Researcher: The target is a DUF7079 domain-containing protein from Bacteroidota, possibly one domain of it. Target sequence: MIDHQDIEIRTPVWIALSEFYLDTELTNEDFDRIAAIFQNSGLTLKELKEIDLFEVFTFLQPNLLSIAGAWSGFEEEWLLAHCEKRYRRRKNILHRLNCKFWNIFFYWMRRNCWEQIEKRMSII
The binder is a nanobody, numbered sequentially along its chain. Starting design: DVQLVESGGGLVNPGGSLRLSCAASGRTYSIYGMGWFRQAPGKEREFVVAINYRGSTKDAVSLEGRFTISRDNAKNTVYLQINSLRPEDTAVYYCASSTRISRDIDGFENNVNYWGQGTLVTVSS

The predicted pose of the binder on its target:
């Protein structure tokens, strides 16, 4: 699998996934838009959840845990650089175990996001 | 990369109206904010108005009521409606886009990543 093609496919997916980690609630219109991005990627729901867990989650989860800031956004270059770094380690067993460990404690914070996406992708 | 192409500029009479358009192409995402700046001859570029994906807007206080922004997310296009045109509105109008992933619009003017080439609006005296 060629890293360049993988990164091209992932880039809009990483940006859409990052919205699960913003402080503000997503609306039905937001979920419709994000689901369309996921459908256009050609990736399965399982693949999308794995990209979230191993390439996005540990980097952005601290934003949901912060009580200090009113910061409400991610710069694209910063986001993509950090997601790409985790993409390159996505198959590393220690990285995967770390992601799975923390997901046990924090998945509940984005569970609704995935439920809303699943509903929209199952219609296809 | 993103390309921004403005259109709709031209010569208009005082008190007239004009609608500018800005089409975004290339690697664009609807979550990014878009907006307008202007630069009159001999002056610094100034913020006019911006809009986010959800339709929330921010405008320069001194321009209240005369400048209205709208957005067509399906076409990646924003529009600037300028009413009651005055000679002091004569400027090059620039479309701008941010690549900050955010649902608010505050701070847009400090986070612009892409600029259009500009379209000239001239209000005759």
């Amino acid at each position: 699998m060629i890293d360049h093609q993988d990164i091209e496919i992932r880039t809009p997916v990483w940006i859409a996934l990052s919205e699960f980690y913003l402080d503000t609630e997503l609306t039905n219109e937001d979920f419709d838009r994000i689901a369309a991005i996921f459908q256009n990627s050609g990736l399965t729901l399982k693949e999308l959840k794995e990209i979230d867990l191993f390439e996005v989650f540990t980097f952005l989860q601290p934003n949901l845990l912060s009580i200090a800031g009113a910061w409400s956004g991610f710069e694209e270059e910063w986001l993509l650089a950090h997601c790409e770094k985790r993409y390159r380690r996505r198959k590393n067993i220690l990285h995967r175990l770390n992601c799975k460990f923390w997901n046990i404690f924090f998945y509940w914070m984005r569970r609704n996001c995935w439920e809303q996406i699943e509903k929209r992708m199952s219609i296809i | 990369d993103v390309q921004l192409v403005e259109s709709g500029g031209g010569l208009v009479n005082p008190g007239g109206s004009l609608r500018l358009s800005c089409a975004a192409s290339g690697r664009t995402y609807s979550i990014y904010g878009m907006g307008w700046f202007r630069q009159a001859p001999g002056k610094e570029r100034e913020f006019v108005v911006a809009i986010n994906y959800r339709g929330s807007t921010k405008d320069a206080v001194s321009l209240e009521g005369r400048f209205t922004i709208s957005r067509d997310n399906a076409k990646n296009t924003v529009y600037l409606q300028i009413n009651s045109l005055r000679p002091e509105d004569t400027a090059v109008y620039y479309c701008a886009s941010s690549t900050r992933i955010s649902r608010d619009i505050d701070g847009f003017e400090n986070n612009v990543n892409y600029w259009g080439q500009g379209t000239l609006v001239t209000v005759s005296s």
Where do they meet?

Modeller: On target helix residues including Pro12, Ile15, Glu19, Asp30, Arg33 and Glu76, and on loops around Leu22 to Leu26 and Ser72 to Glu75. Binder CDR1 supplies Arg27, which forms a salt bridge with target Glu76, plus Tyr29, Ile31 and Tyr32. CDR2 supplies Tyr53 and Arg54, the latter paired with target Asp30. CDR3 supplies Thr99 to Arg103. Every structure and outcome discussed here is a model's prediction, not a laboratory measurement.

Researcher: Trial 1 combines Arg100Tyr, Arg103Tyr and Asn110Asp in CDR3. Arg100 forms a salt bridge with target Glu75. Arg103 pairs with target Glu19 and reaches Leu22, Thr24 and Leu26. Asn110 has no steady contact. What happens?

Modeller: Predicted affinity rises, and this becomes the current lead. Tyr100 now hydrogen-bonds to target Ser72 and the backbone of Gly73, and packs against Phe74 and Glu75. Tyr103 hydrogen-bonds to target Glu19, Asp30 and Arg33. Binder Tyr32 also moves from target Glu76 to Ile15 and Glu19. A likely reason is that tyrosine offers both an aromatic ring and a polar group on this mixed surface, though the three changes can't be separated.

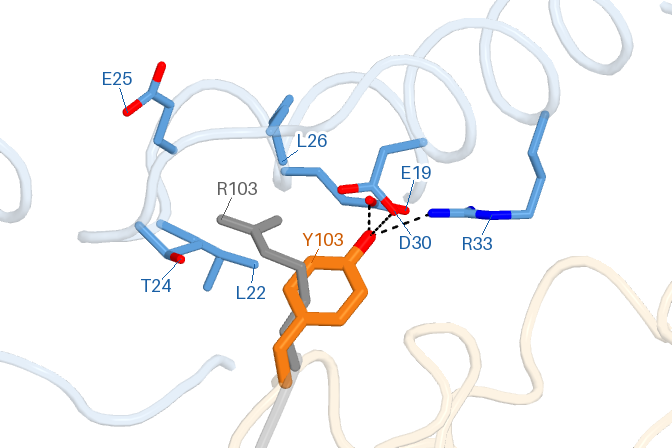
Arg103Tyr near target Glu19, Leu22, Thr24, Asp30 and Arg33, with the old side chain gray, the new one orange and target residues blue. Each close-up shows one of several predicted models, with close polar atoms joined by dashes; the text goes by what most predictions agree on, which may be fewer bonds.

Researcher: Trial 2 makes Tyr32Ala in CDR1 and Ile101His in CDR3. Tyr32 touches target Ile15 and Glu19; Ile101 lies on Ile15 and Phe74, and its backbone bonds to that of Phe74.

Modeller: Predicted affinity falls steeply, so the lead stands. The model gives no reliable placement for either new residue. Alanine lacks tyrosine's ring and hydroxyl, which may be part of the loss.

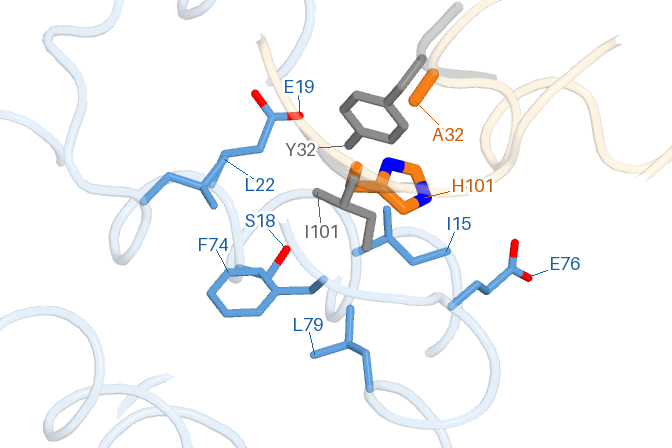
Tyr32Ala and Ile101His, with target Ile15, Glu19, Phe74 and Glu76 among the residues drawn.

Researcher: Trial 3 pairs Ser56Lys in CDR2, where serine has no steady contact, with Ile101Val at the same CDR3 site.

Modeller: Here predicted affinity rises, and both changes carry forward. Lys56 still finds no steady partner. Val101 keeps its backbone bond and its packing on target Phe74 but gives up Ile15. Tyr103 swaps its bonds to target Glu19 and Asp30 for one to the backbone of Asp23. These contacts don't explain the gain.

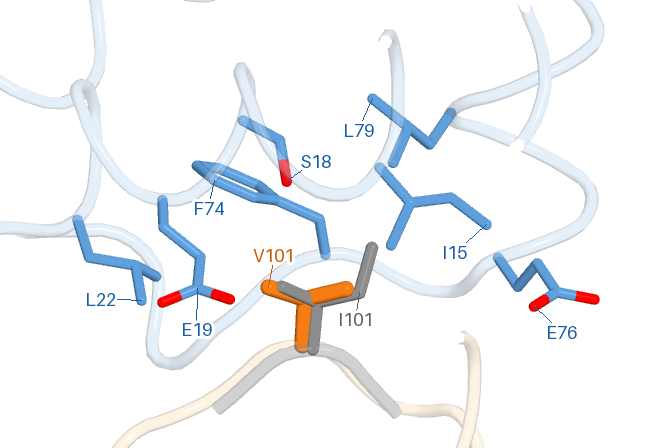
Ile101Val beside target Ile15, Phe74 and Leu79.

Researcher: Trial 4 puts arginine back at two CDR3 positions: Tyr100Arg and Tyr103Arg. Tyr100 covers target Ser72 to Glu75, while Tyr103 sits on Leu22, Asp23 and Thr24.

Modeller: Predicted affinity falls, and the current lead stays. Arg100 keeps hydrogen bonds to target Ser72 and the Gly73 backbone but no longer packs on Phe74 or Glu75. Arg103 packs on Leu22, Thr24 and Leu26. The lost aromatic packing at position 100 probably contributes.

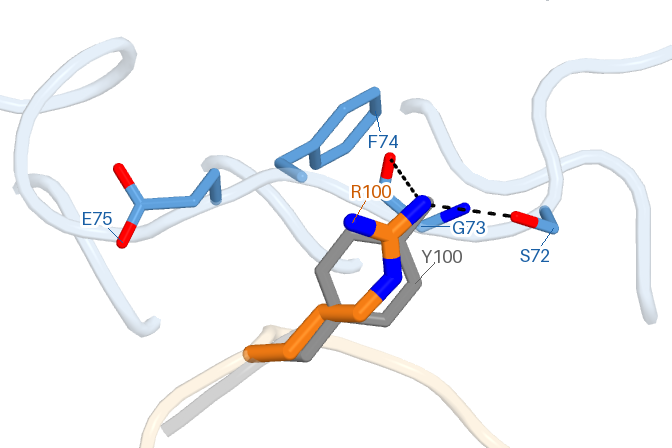
Tyr100Arg against target Ser72, Gly73, Phe74 and Glu75.

Researcher: Trial 5 has the same two arginines, Tyr100Arg and Tyr103Arg, plus Val101Ile. Val101 packs on target Phe74.

Modeller: The fall in predicted affinity is large, and the lead is unchanged. Ile101 touches more of the target, adding Ile15 and Leu79, while Arg100 is left with Glu75 alone. Since trial 4 differs only at position 101, the isoleucine appears to cost something extra in this setting. Its wider contacts don't show why.

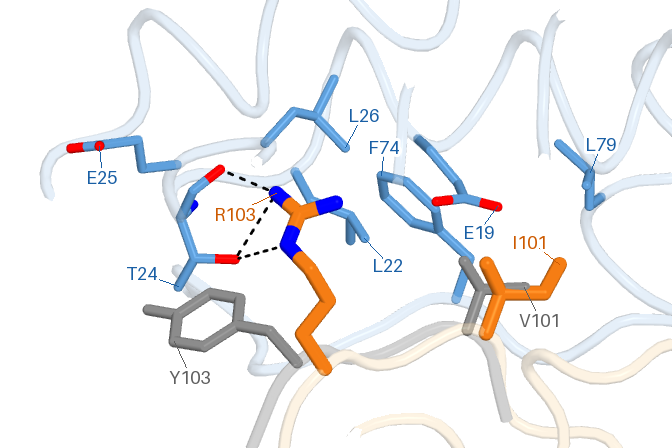
Val101Ile and Tyr103Arg, with target Leu22, Thr24, Leu26, Phe74 and Leu79 among the residues drawn.

Researcher: Trial 6 changes CDR2 twice, Tyr53Asp and Arg54Ala, and CDR3 once, Tyr100Asn. Tyr53 lies on target Arg33; Arg54 forms a salt bridge with Asp30 and bonds to the Glu25 backbone; Tyr100 covers Ser72 to Glu75.

Modeller: Predicted affinity drops far below the lead, which is kept. No new contacts can be read with confidence. Alanine carries no charge, so it cannot replace Arg54's pairing with target Asp30, a plausible part of the loss.

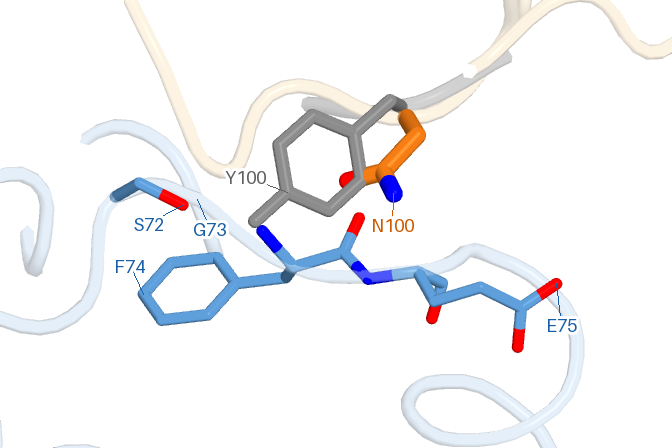
Tyr100Asn near target Ser72, Gly73, Phe74 and Glu75, with the variant laid onto the earlier design's pose.

Researcher: Trial 7 makes Tyr53Val in CDR2, again at the residue over target Arg33, with Asn111His and Val112Ile in CDR3, where neither old residue has a steady contact.

Modeller: Predicted affinity rises, giving a new current lead with all three changes. Val53 still packs on target Arg33, His111 only grazes Glu75, and Ile112 stays clear. Elsewhere, Tyr103 regains target Glu19 and Tyr29 adds Thr11. Which change helps is unresolved.

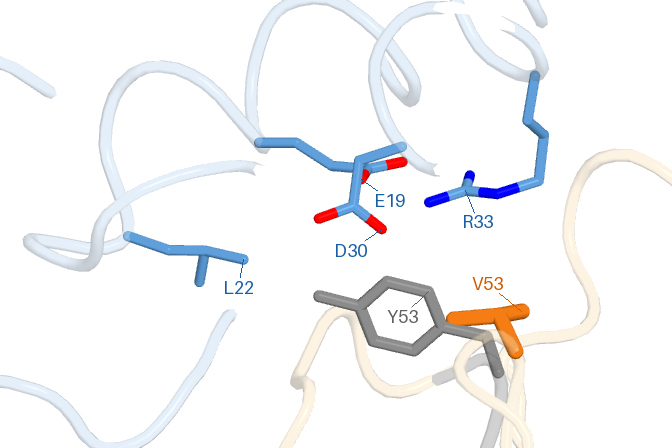
Tyr53Val near target Asp30 and Arg33.

Researcher: Trial 8 joins Val53Gln to Tyr103Trp. Val53 packs on target Arg33; Tyr103 packs on Glu19, Leu22 and Thr24 and hydrogen-bonds to Glu19.

Modeller: A large fall in predicted affinity leaves the lead in place. Gln53 still rests on target Arg33. Trp103 holds Leu22 and Thr24 and gains Ser72, but loses Glu19. Tryptophan's greater bulk may suit this spot poorly.

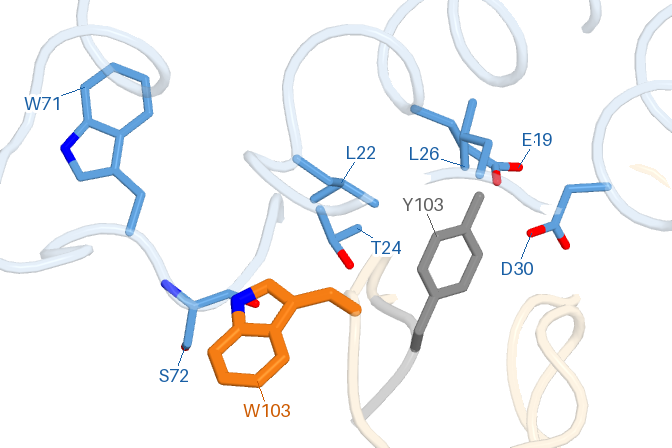
Tyr103Trp among target Glu19, Leu22, Thr24 and Ser72.

Researcher: Trial 9 tests Tyr100Arg with Val101Leu. Tyr100 still spans target Ser72 to Glu75, and Val101 still packs on Phe74.

Modeller: Again predicted affinity falls sharply, with no change of lead. Arg100 gains a salt bridge with target Glu75 but loses Phe74. Leu101 packs on Ile15, Phe74 and Leu79. The new charge pair apparently doesn't make up for what is lost.

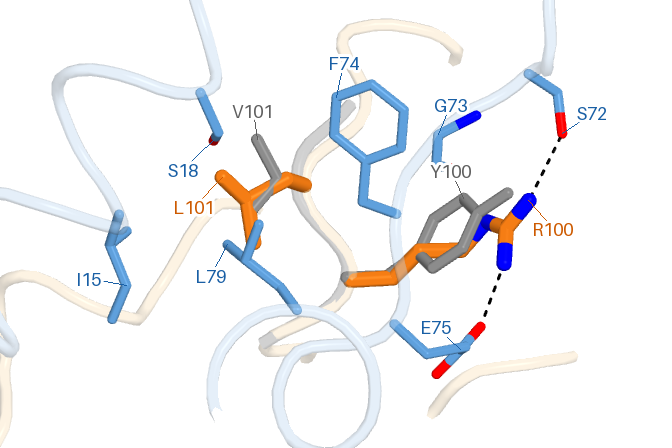
Tyr100Arg and Val101Leu, with target Ile15, Phe74, Glu75 and Leu79 among the residues drawn.

Researcher: Trial 10 turns to CDR1 with Arg27Ile and Ser30Glu. Arg27 pairs with target Glu76; Ser30 just brushes Ile15 and Glu76.

Modeller: Predicted affinity falls heavily, so neither change is kept. The new residues have no dependable placement. Isoleucine has no charge to offer target Glu76, which probably hurts.

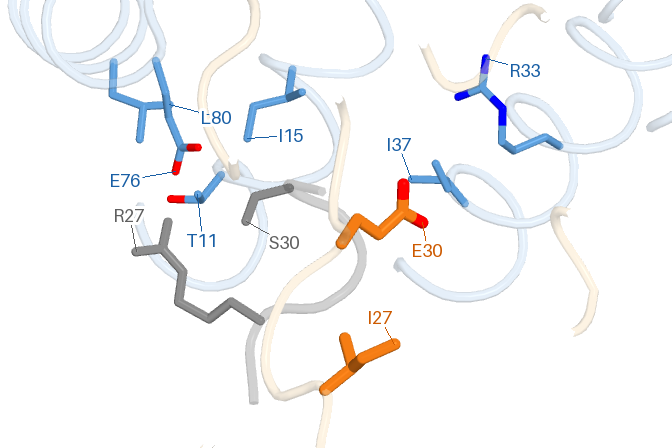
Arg27Ile and Ser30Glu near target Ile15 and Glu76.

Researcher: Trial 11 combines Val53Asp, over target Arg33, with Tyr100Val, over Ser72 to Glu75.

Modeller: The lead survives, as predicted affinity falls by a wide margin. Neither new side chain can be placed reliably. Valine cannot make tyrosine's side-chain hydrogen bonds to target Ser72 and the Gly73 backbone, a likely handicap.

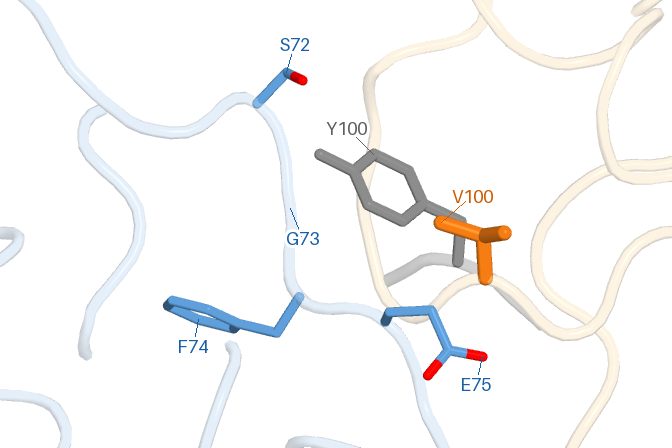
Tyr100Val facing target Ser72, Gly73, Phe74 and Glu75.

Researcher: Trial 12 makes Ser30Asp, Val101Thr and Tyr103Ala. The old residues respectively brush target Ile15 and Glu76, pack on Phe74, and hold Glu19, Leu22 and Thr24.

Modeller: Predicted affinity falls a long way, and the lead is retained. The new contacts are too uncertain to read. Alanine removes the ring and hydroxyl of Tyr103, so lost contact there is a reasonable suspect.

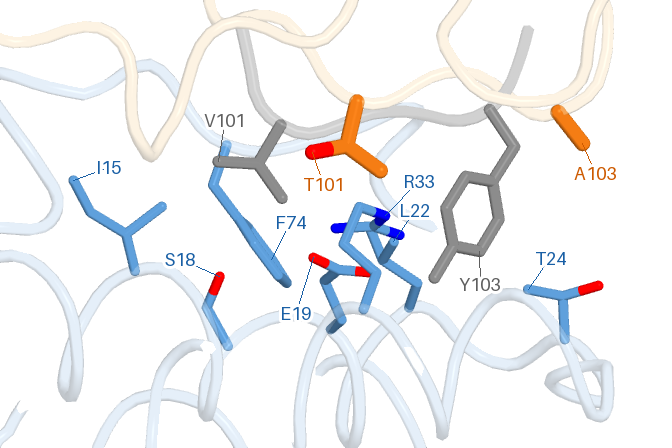
Val101Thr and Tyr103Ala near target Glu19, Leu22, Thr24 and Phe74, with the variant laid onto the earlier design's pose.

Researcher: Trial 13 uses Ser30Asn, Thr99Ala and Val101Gly. Ser30 and Val101 have the contacts just described; Thr99 packs on target Glu76.

Modeller: There is another large fall in predicted affinity, and the lead remains. The model commits to no clear contacts for these three. Glycine has no side chain to cover target Phe74, which may matter.

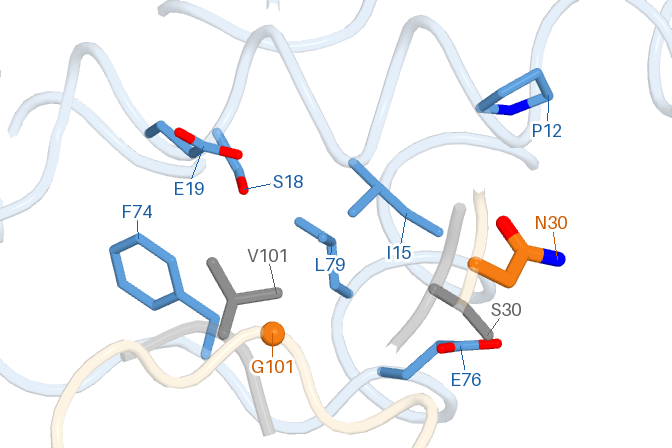
Ser30Asn and Val101Gly, with target Ile15, Phe74 and Glu76 among the residues drawn.

Researcher: Trial 14 brings together Val53Asp, Tyr100Arg and Val101Ile, at the sites over target Arg33, Ser72 to Glu75, and Phe74.

Modeller: Predicted affinity falls, though less drastically than in trial 13, and the lead holds. Asp53 scarcely meets target Arg33. Arg100 pairs with Glu75 but loses Ser72 and Phe74, while Ile101 adds Ile15. As before, one salt bridge seems a poor exchange for tyrosine's broader contact.

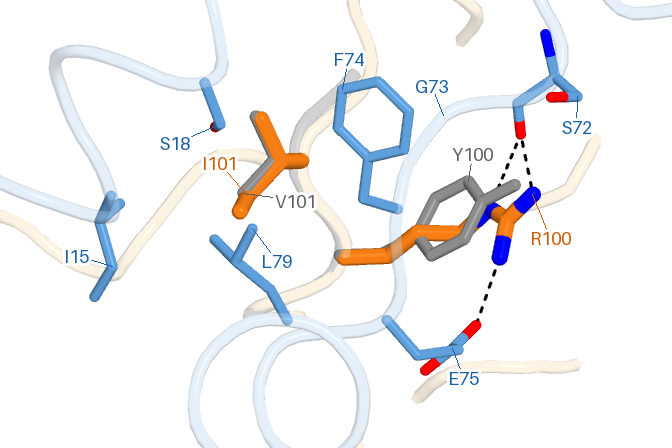
Tyr100Arg and Val101Ile near target Ile15, Gly73, Phe74 and Glu75.

Researcher: Trial 15 makes Tyr32Gln, where tyrosine packs on target Ile15 and Glu19 and bonds to Glu19, and Tyr100Thr, over Ser72 to Glu75.

Modeller: Predicted affinity falls greatly; the lead is untouched. Gln32 makes only slight contact with target Ile15 and Glu19. Thr100 packs on Trp71, Gly73 and Glu75, missing Phe74. Arg54 leaves Asp30 for Glu19, close to the like charge of Arg33. Losing two aromatic rings likely weakens the packing.

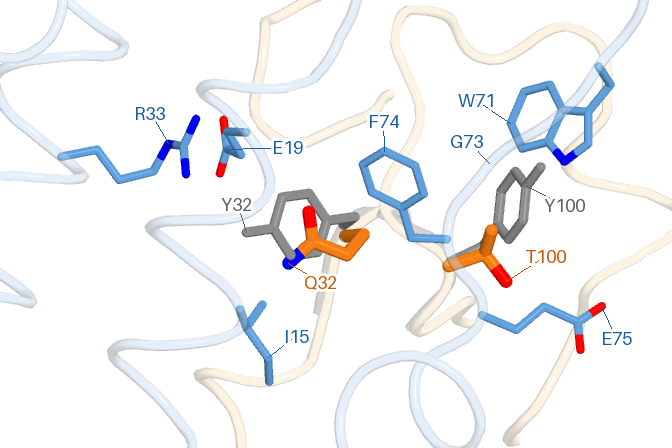
Tyr32Gln and Tyr100Thr, with target Ile15, Glu19, Trp71, Phe74 and Glu75 among the residues drawn.

Researcher: Trial 16 combines Arg27His, Tyr100Pro and Asn113Lys. Arg27 pairs with target Glu76, Tyr100 covers Ser72 to Glu75, and Asn113 has no steady contact.

Modeller: Predicted affinity falls far below the lead, which stays. The whole binder shifts. Lys113 takes over the salt bridge with target Glu76, His27 loses contact, and Pro100 moves to Ile15 and Glu76. Tyr29 gives up all its target contacts. Proline lacks tyrosine's ring and hydroxyl, so it probably cannot hold the original site.

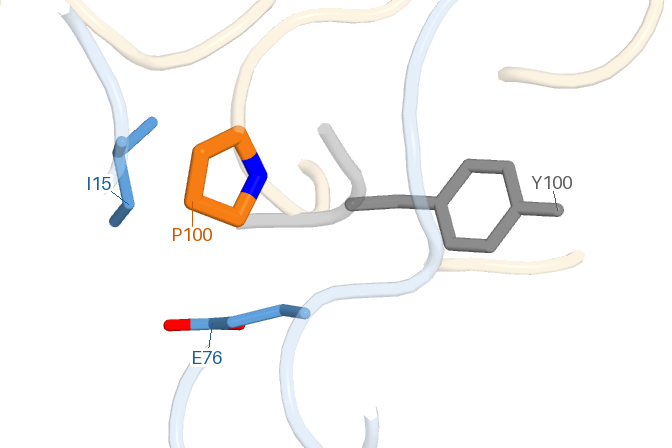
Tyr100Pro near target Ile15 and Glu76, with the old binder laid onto the new pose.

Researcher: Which design finishes on top?

Modeller: The one from trial 7, with predicted affinity far above the start. Final design: DVQLVESGGGLVNPGGSLRLSCAASGRTYSIYGMGWFRQAPGKEREFVVAINVRGKTKDAVSLEGRFTISRDNAKNTVYLQINSLRPEDTAVYYCASSTYVSYDIDGFEDHINYWGQGTLVTVSS

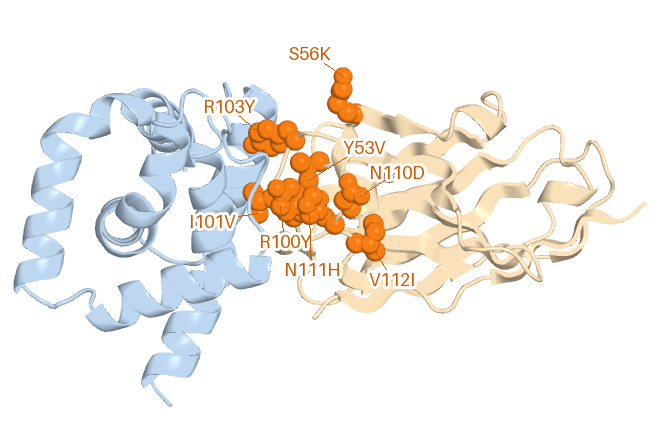
The whole final complex, with the target pale blue, the binder pale orange and the side chains that differ from the start as orange spheres.

Researcher: What does this target want from a binder?

Modeller: The predictions favor tyrosine at binder positions 100 and 103: the first for target Ser72 to Glu75, the second for Glu19, Leu22 and Thr24. Every replacement tried at either site comes with a fall, though always alongside other changes. They also favor Tyr32 against Ile15 and Glu19, and positive charge at Arg27 and Arg54, facing target Glu76 and Asp30.

At position 101, a small hydrophobic valine over Phe74 looks best; larger, polar or absent side chains all accompany losses. Position 53 accepts valine over target Arg33, while aspartate and glutamine appear only in losing combinations. Ser30 and Thr99 are best left alone, on thinner evidence.

What to avoid is trading tyrosine's broad contact for a single salt bridge, or counting contacts as if more were always better. Because the changes come in groups, these are leanings rather than rules, and whether any of these designs really binds is unknown.